The target is Single-stranded DNA binding protein Ssb-like OB fold domain-containing protein.

Target sequence: MLSEVLSLAKINELKIGMRNVSLRAKIVELPEPRSVKTKLGYKTQVATATVEDESGKIKLTLWGKQMQKIGEGDTVEIRGGYLTEFRGELQLNVAREGEIKAIR

Starting nanobody, numbered sequentially along its chain: QVQLVESGGGLVQAGGSLRLSCGASGTISSINRMGWYRQASGKQRELVASISIDGRIYYADSVKGRFTISRDNAKNTVYLQMNSLKPEDTAVYYCKARNFDGSRWSDYWGQGTQVTVSS

Modelled complex:
């Protein structure tokens, strides 16, 4: 059953280097996406959101189609998340094989 | 380009009601989400309510049960019915739209409309 497969983490449990993270959180900020060019030369958009659960907040990096059908105020479920660090700040990311979707 | 025009603000006594409207015009492809933000003097802008193109609605805790957002997709217009207004609702209210033009996501903001609630 889906509930038995999902082991939801809390934001305050996240550490650099964790992979295959499942999480539910509210999008409290999703700024205007920035246009960027990849090393391969194609263009895409990226935004750094802030998400929050009862344990804290974390930055969430979203690329291109990952921003589809989500927005500020949505509660989202993430599957296949992974943690990196940028300038001393923990960053949550969604793996290519993962998913982010609004659940309410 | 998309232009957003807010209307419906004004001065009202505590306990009263106002209805805000925000119409989108211009080169409109797909407005994925529309919402209302407010900024009180000296404070940061905050999300009040939003509605997605597929009807998913969000309200800030401070306005739940008092404010109602609705959308008329045919007119590209969003409304905010504000009931049981309190002095702490005093702010400039801004409309925001997130649009997809076939290749880019873009955010657009209105100029804002003042809501003043007197005690």
């Amino acid at each position: 059953m889906l509930s038995e497969v999902l082991s939801l983490a809390k934001i305050n449990e996240l550490k650099i280097g964790m992979r295959n993270v499942s999480l539910r959180a509210k999008i409290v900020e999703l700024p205007e996406p920035r246009s960027v060019k990849t090393k391969l030369g194609y263009k895409t958009q990226v935004a750094t959101a802030t998400v929050e659960d009862e344990s804290g907040k974390i930055k969430l990096t979203l690329w291109g189609k990952q921003m589809q059908k989500i927005g500020e105020g949505d509660t989202v479920e993430i599957r296949g998340g992974y943690l990196t660090e940028f300038r001393g700040e923990l960053q949550l990311n969604v793996a290519r094989e993962g998913e982010i979707k609004a659940i309410r | 380009q998309v232009q957003l025009v807010e209307s419906g603000g004004g001065l009202v006594q505590a306990g009263g009601s106002l209805r805000l409207s925000c119409g989108a015009s211009g080169t409109i492809s797909s407005i994925n989400r529309m919402g209302w933000y407010r900024q009180a003097s000296g404070k940061q802008r905050e999300l009040v309510a939003s509605i997605s193109i597929d009807g998913r609605i969000y309200y800030a805790d401070s306005v739940k049960g008092r404010f109602t957002i609705s959308r008329d997709n045919a007119k590209n217009t969003v409304y905010l019915q504000m009931n049981s207004l309190k002095p702490e609702d005093t702010a400039v209210y801004y409309c925001k739209a997130r649009n997809f033009d076939g290749s880019r996501w873009s955010d657009y903001w209105g100029q804002g409309t003042q809501v003043t609630v007197s005690s």

All structures and binding changes described here are computational predictions, not experimental observations.

## Round 1: CDR1 and CDR3

N32S and R33T in CDR1, with R104N in CDR3, are predicted to be damaging. Binder Arg33 originally forms a salt bridge with target Asp74, and binder Arg104 hydrogen-bonds to target Ser35. The variant cannot be placed reliably, perhaps because shorter, neutral side chains cannot replace these links.

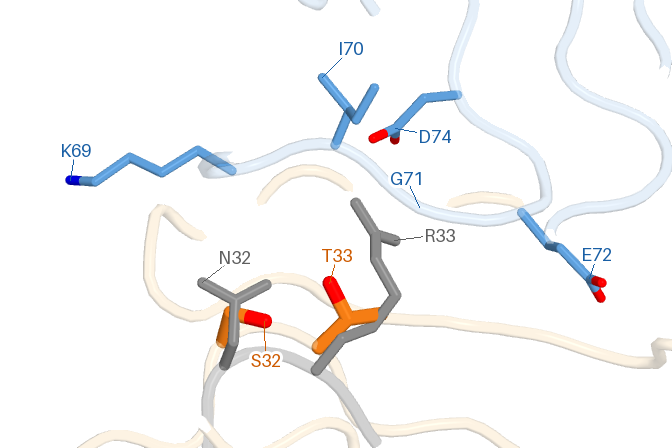
R33T and N32S, with old side chains gray and new ones orange, near target Lys69, Gly71 and Asp74 in blue. Dashes in these pictures mark polar contacts in a single prediction; the discussion ignores those that don't recur across predictions.

## Round 2: Positions 106 and 107

The predicted effect of S106R and D107H in CDR3 is negative. Binder Asp107 lies against target Glu32, so removing its like charge might seem helpful. Yet no dependable binding arrangement emerges, and the original contacts do not explain why.

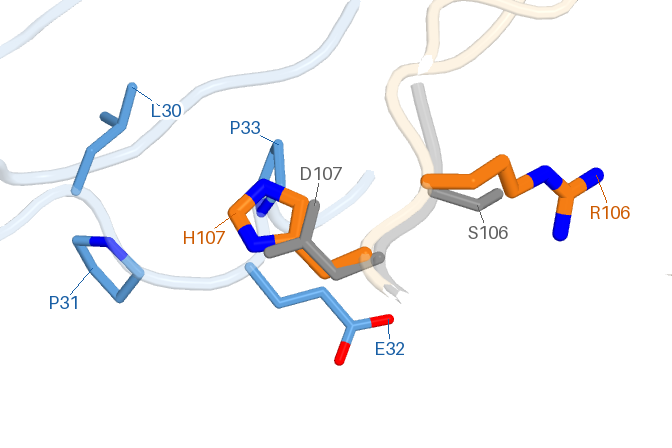
D107H and S106R near target Glu32 and Pro33.

## Round 3: Positions 104 and 105

R104F and W105M are predicted to be strongly advantageous, and both enter the working design. Binder position 104 trades its hydrogen bond to target Ser35 for packing against the target strand at Lys43, Thr44 and Gln45. Binder Met105 keeps the backbone hydrogen bond to target Gln45, while its packing shifts from Gln45 and Gln68 to Met67 and Gln68.

A flat ring may suit the strand, and flexible methionine the helix, though their contributions cannot be separated. Elsewhere, binder Phe100 gains contact with target Gln68, and binder Arg98 leaves target Leu30.

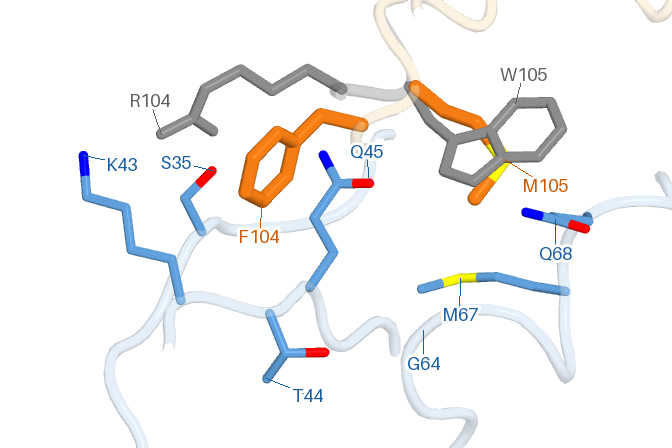
W105M and R104F with target Lys43, Thr44, Gln45, Met67 and Gln68.

## Round 4: Positions 104 and 107

F104N with D107S has a negative predicted effect. Binder Asn104 touches only Gln45 of the target strand that phenylalanine covers. That smaller footprint may outweigh the hydrogen bond that binder Ser107 adds to target Glu32.

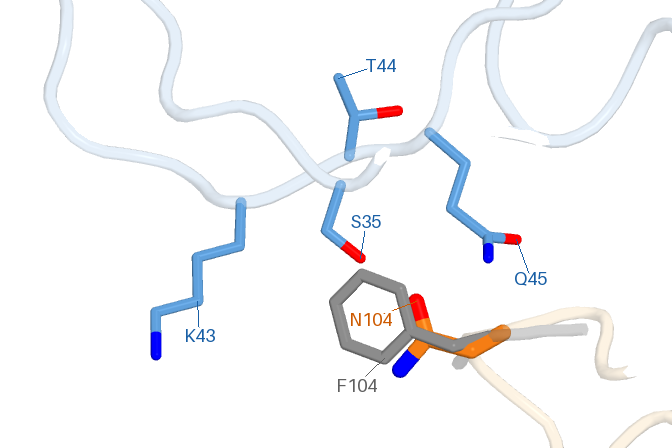
F104N beside target Lys43, Thr44 and Gln45.

## Round 5: Positions 56 and 58

In CDR2, R56G and Y58N are predicted to be tolerated, with essentially no difference, and are not kept. Glycine gives up binder Arg56's salt bridge to target Asp74, its hydrogen bond to the Lys69 backbone and most of its packing. Binder Asn58 loses tyrosine's contacts with target Lys26 but hydrogen-bonds to Asp74, which may compensate.

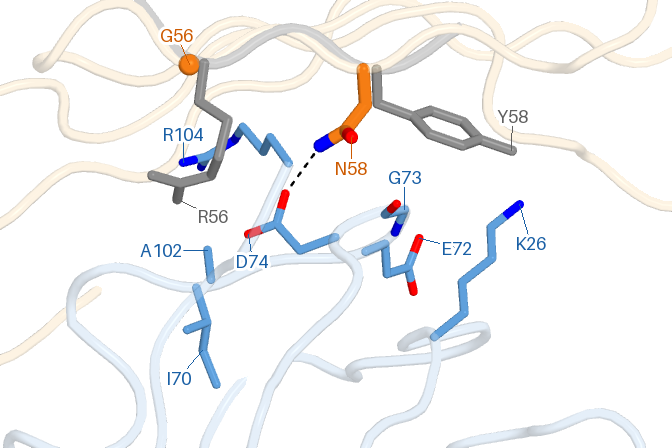
R56G and Y58N near target Lys26, Gly73 and Asp74.

## Round 6: Positions 56 and 107

Pairing R56G with D107N is predicted to be damaging. Binder Asn107 hydrogen-bonds to target Glu32 without charge repulsion, although the backbone bond there disappears. Binder Arg56's bridge to target Asp74 is lost again, and this time the lack of a replacement partner may matter.

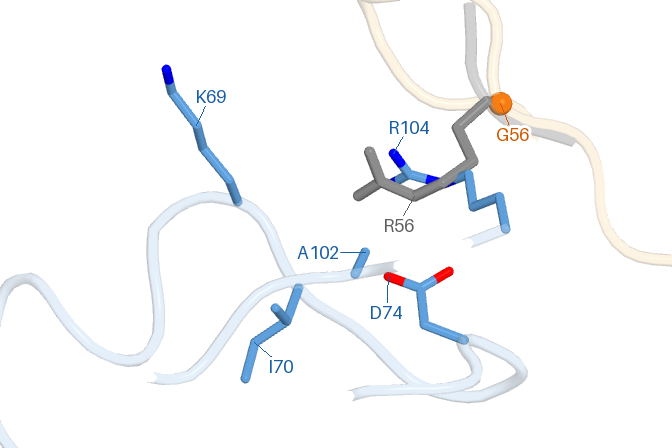
R56G beside target Lys69, Asp74 and Arg104.

## Round 7: Positions 58 and 107

For Y58F and D107L, the predicted effect is negative. Without its hydroxyl, binder residue 58 still rests on target Gly73 but no longer bonds to Lys26. Binder Leu107 touches target Glu32 without aspartate's backbone hydrogen bond. Losing polar links at both sites plausibly accounts for the decline.

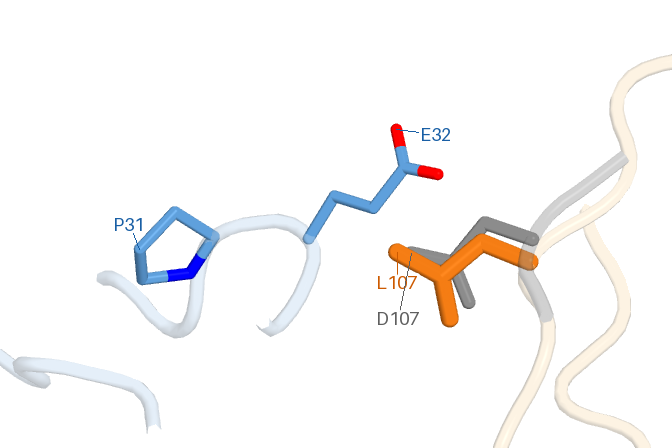
D107L next to target Pro31 and Glu32.

## Round 8: Positions 101 and 107

D101A and D107T together are predicted to be damaging. Binder residue 101 makes no lasting target contact in either form. Binder Thr107 swaps the backbone bond to target Glu32 for another hydrogen bond to it, so the contacts offer no clear explanation.

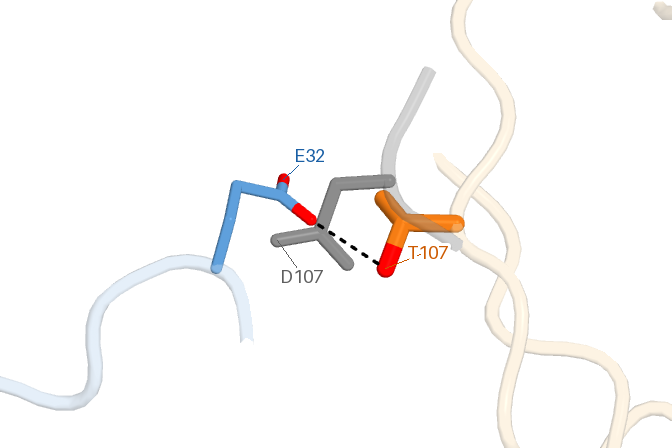
D107T beside target Glu32.

## Round 9: Positions 98, 104 and 105

R98M, F104S and M105A have a strongly negative predicted effect, leaving the binder's placement uncertain. Methionine cannot reproduce binder Arg98's hydrogen bond to the target Pro31 backbone. Serine and alanine are probably also too small to cover the target's strand and helix as binder Phe104 and Met105 do.

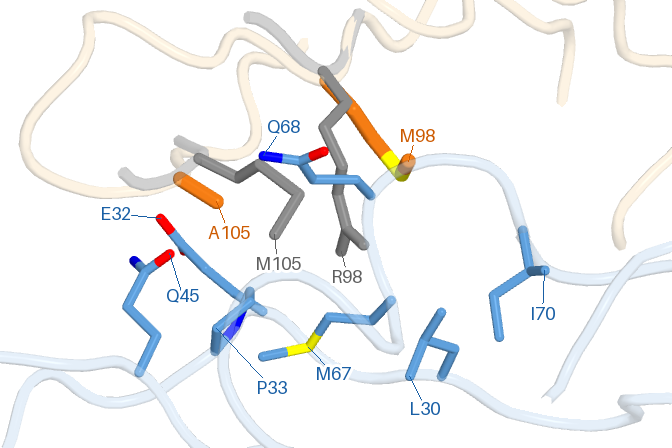
M105A and R98M, overlaid on the working design's pose, near target Leu30, Gln45, Met67 and Gln68.

## Round 10: Positions 100 and 105

F100L with M105Y is predicted to be damaging. Binder Leu100 loses phenylalanine's packing against target Gln68, while binder Tyr105 keeps methionine's partners. This points tentatively to position 100, though the bulkier tyrosine could also fit less well.

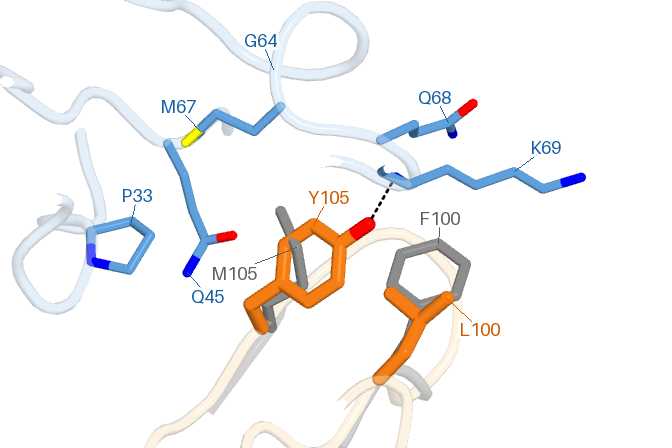
M105Y and F100L near target Gln45, Met67 and Gln68.

## Round 11: Positions 56 and 106

The predicted effect of R56S and S106F is strongly negative. Binder Ser56 only grazes target Arg104, losing arginine's links to target Lys69 and Asp74. Binder Phe106 finds no stable partner, and neighbouring Met105 loses target Met67, suggesting that both loops are disturbed.

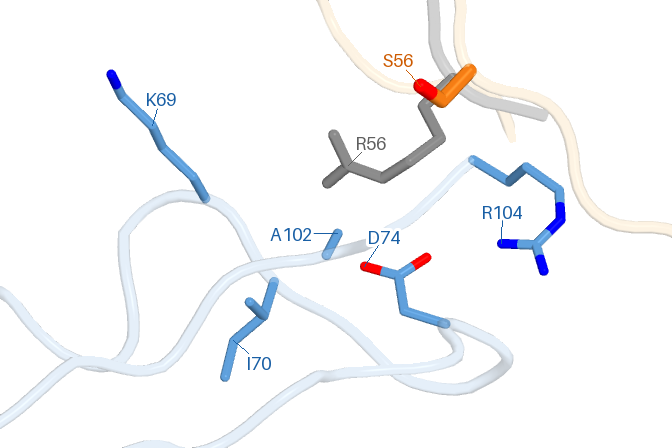
R56S with target Lys69, Asp74 and Arg104.

## Round 12: Positions 56, 98 and 104

R56Y, R98Y and F104G are predicted to be severely damaging. The binder gives up two hydrogen-bonding arginines and the ring that lies on the target strand. No reliable complex emerges, possibly because several anchors go at once.

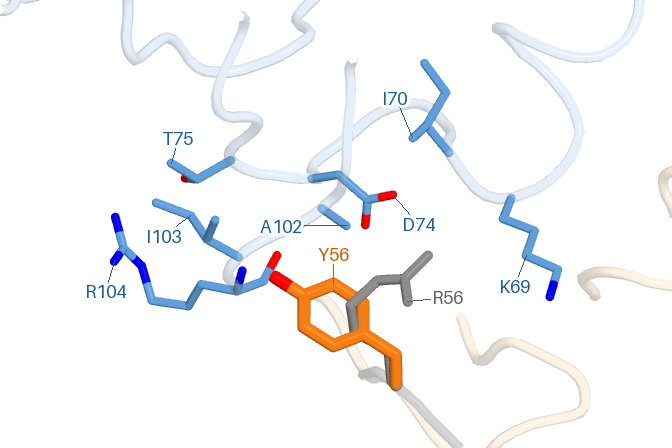
R56Y, superimposed on the working design's pose, near target Lys69, Asp74 and Arg104.

## Round 13: Positions 56 and 107

R56Q with D107K has a strongly negative predicted effect. Neutral glutamine cannot keep the salt bridge to target Asp74. Lysine could in principle pair with target Glu32, but the modelled placement is too uncertain to show this.

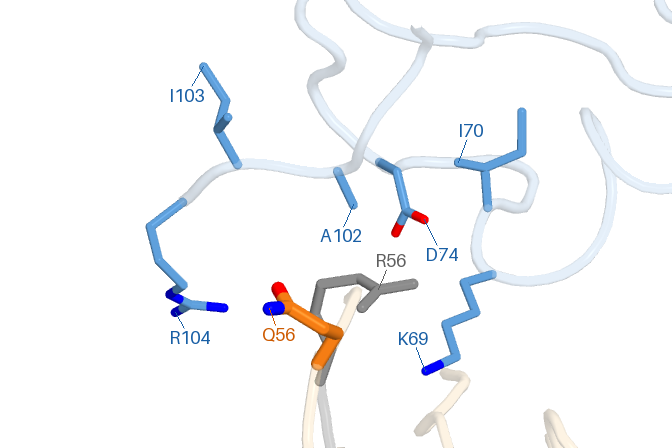
R56Q near target Lys69, Asp74 and Ala102.

## Round 14: Positions 100 and 107

F100W and D107N are predicted to be advantageous, and both join the working design. The larger ring of binder Trp100 reaches target Lys65 as well as Gln68. Binder Asn107 loses the backbone bond to target Glu32 but offers it an uncharged hydrogen-bond partner, and binder Arg98 gains a bond to the target Met67 backbone. Broader packing and less repulsion may both help, but neither change is tested alone.

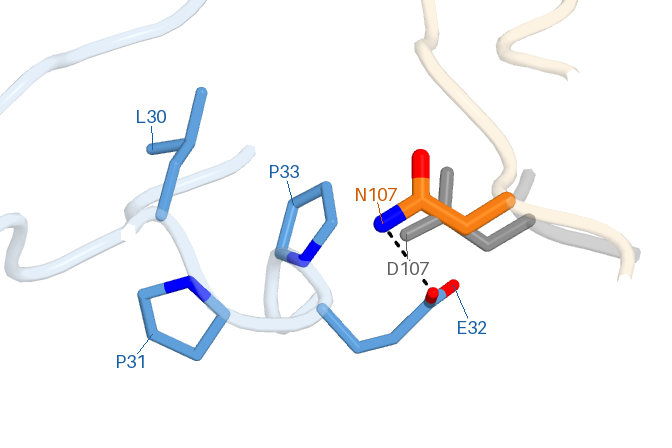
D107N beside target Pro31, Glu32 and Pro33.

## Round 15: Positions 56 and 103

With R56G and S103D, the predicted effect is negative. Binder residue 103 only brushes target Gln45 before and after. The loss of binder Arg56's contacts, including target Asp74, seems the likelier cause, though the added charge could contribute.

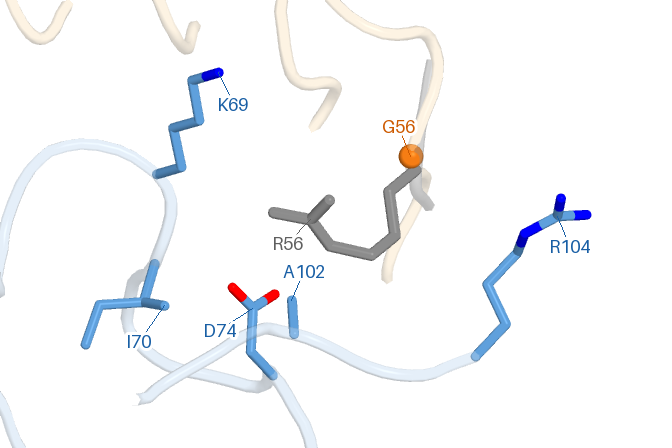
R56G near target Lys69, Asp74 and Ala102.

## Round 16: Positions 52, 56 and 58

S52A, R56G and Y58N have a positive predicted effect, and all pass into the working design. Binder Arg56's network goes, as does Tyr58's hold on target Lys26, but binder Asn58 hydrogen-bonds to target Asp74. Target Arg104 now grazes binder Ala52 and forms a salt bridge with binder Asp54, despite nearing the like charge of binder Arg33.

The trimmed loop may make room for this target arginine. Round 5 lacks both S52A and the later CDR3 changes, so alanine alone cannot be credited.

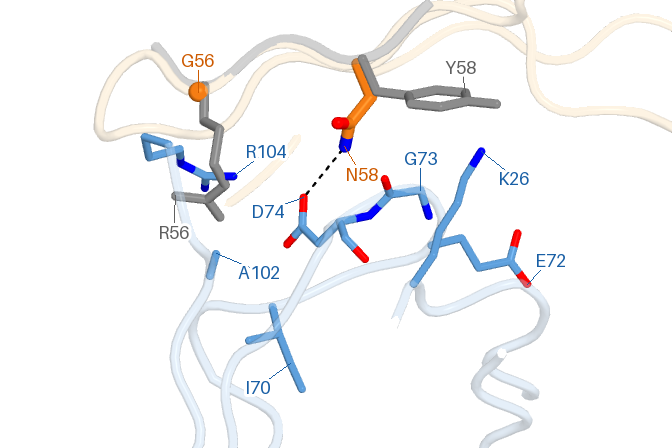
Y58N and R56G with target Gly73, Asp74 and Arg104.

## Round 17: Positions 54, 58 and 107

D54E, N58Y and N107S are predicted to be damaging. Binder Glu54 keeps the charge but loses the bridge to target Arg104, suggesting that length matters. Binder Tyr58 regains packing on target Lys26 at the cost of the Asp74 bond, while binder Ser107 still bonds to target Glu32 but no longer packs against it.

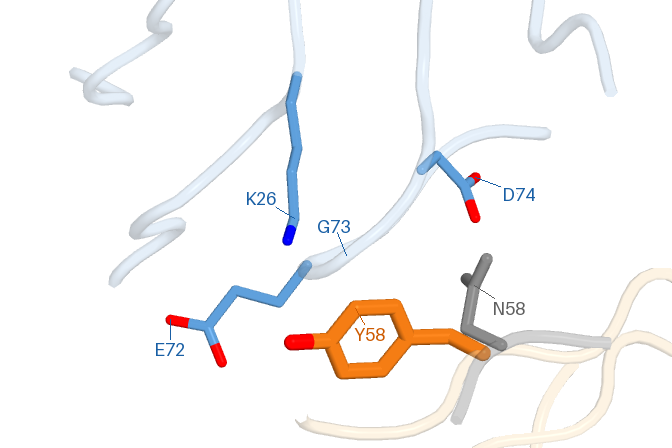
N58Y near target Lys26, Gly73 and Asp74.

## What the predictions favor

The best design comes from round 16 and is predicted to be far better than the start. It carries S52A, R56G, Y58N, F100W, R104F, W105M and D107N.

Final sequence: QVQLVESGGGLVQAGGSLRLSCGASGTISSINRMGWYRQASGKQRELVASIAIDGGINYADSVKGRFTISRDNAKNTVYLQMNSLKPEDTAVYYCKARNWDGSFMSNYWGQGTQVTVSS

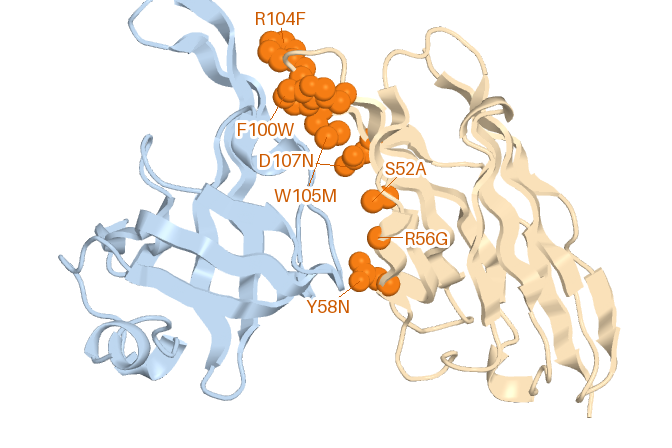
The final complex, with the target pale blue, the binder pale orange and side chains that differ from the start as orange spheres.

In CDR3, the predictions favor substantial packing side chains: aromatic Phe104 along target Lys43 to Gln45, flexible Met105 against target Met67 and Gln68, and broad Trp100 over target Lys65 and Gln68. Neutral, polar Asn107 suits target Glu32, at least alongside binder Trp100.

Elsewhere, the favored interface is largely polar. Binder Arg33 and Asn58 offer target Asp74 a positive charge and a hydrogen bond, while the short, acidic binder Asp54 pairs with target Arg104. Framework residues Tyr37 and Leu47 contact target Glu72 but are never varied.

The predictions disfavor combinations that put a small side chain at binder position 104, or that remove binder Arg56 without supplying Asn58. They also caution against simple charge matching, since both variants that add arginine or lysine near target Glu32 fare worse. Each of these preferences is inferred from changes made in groups.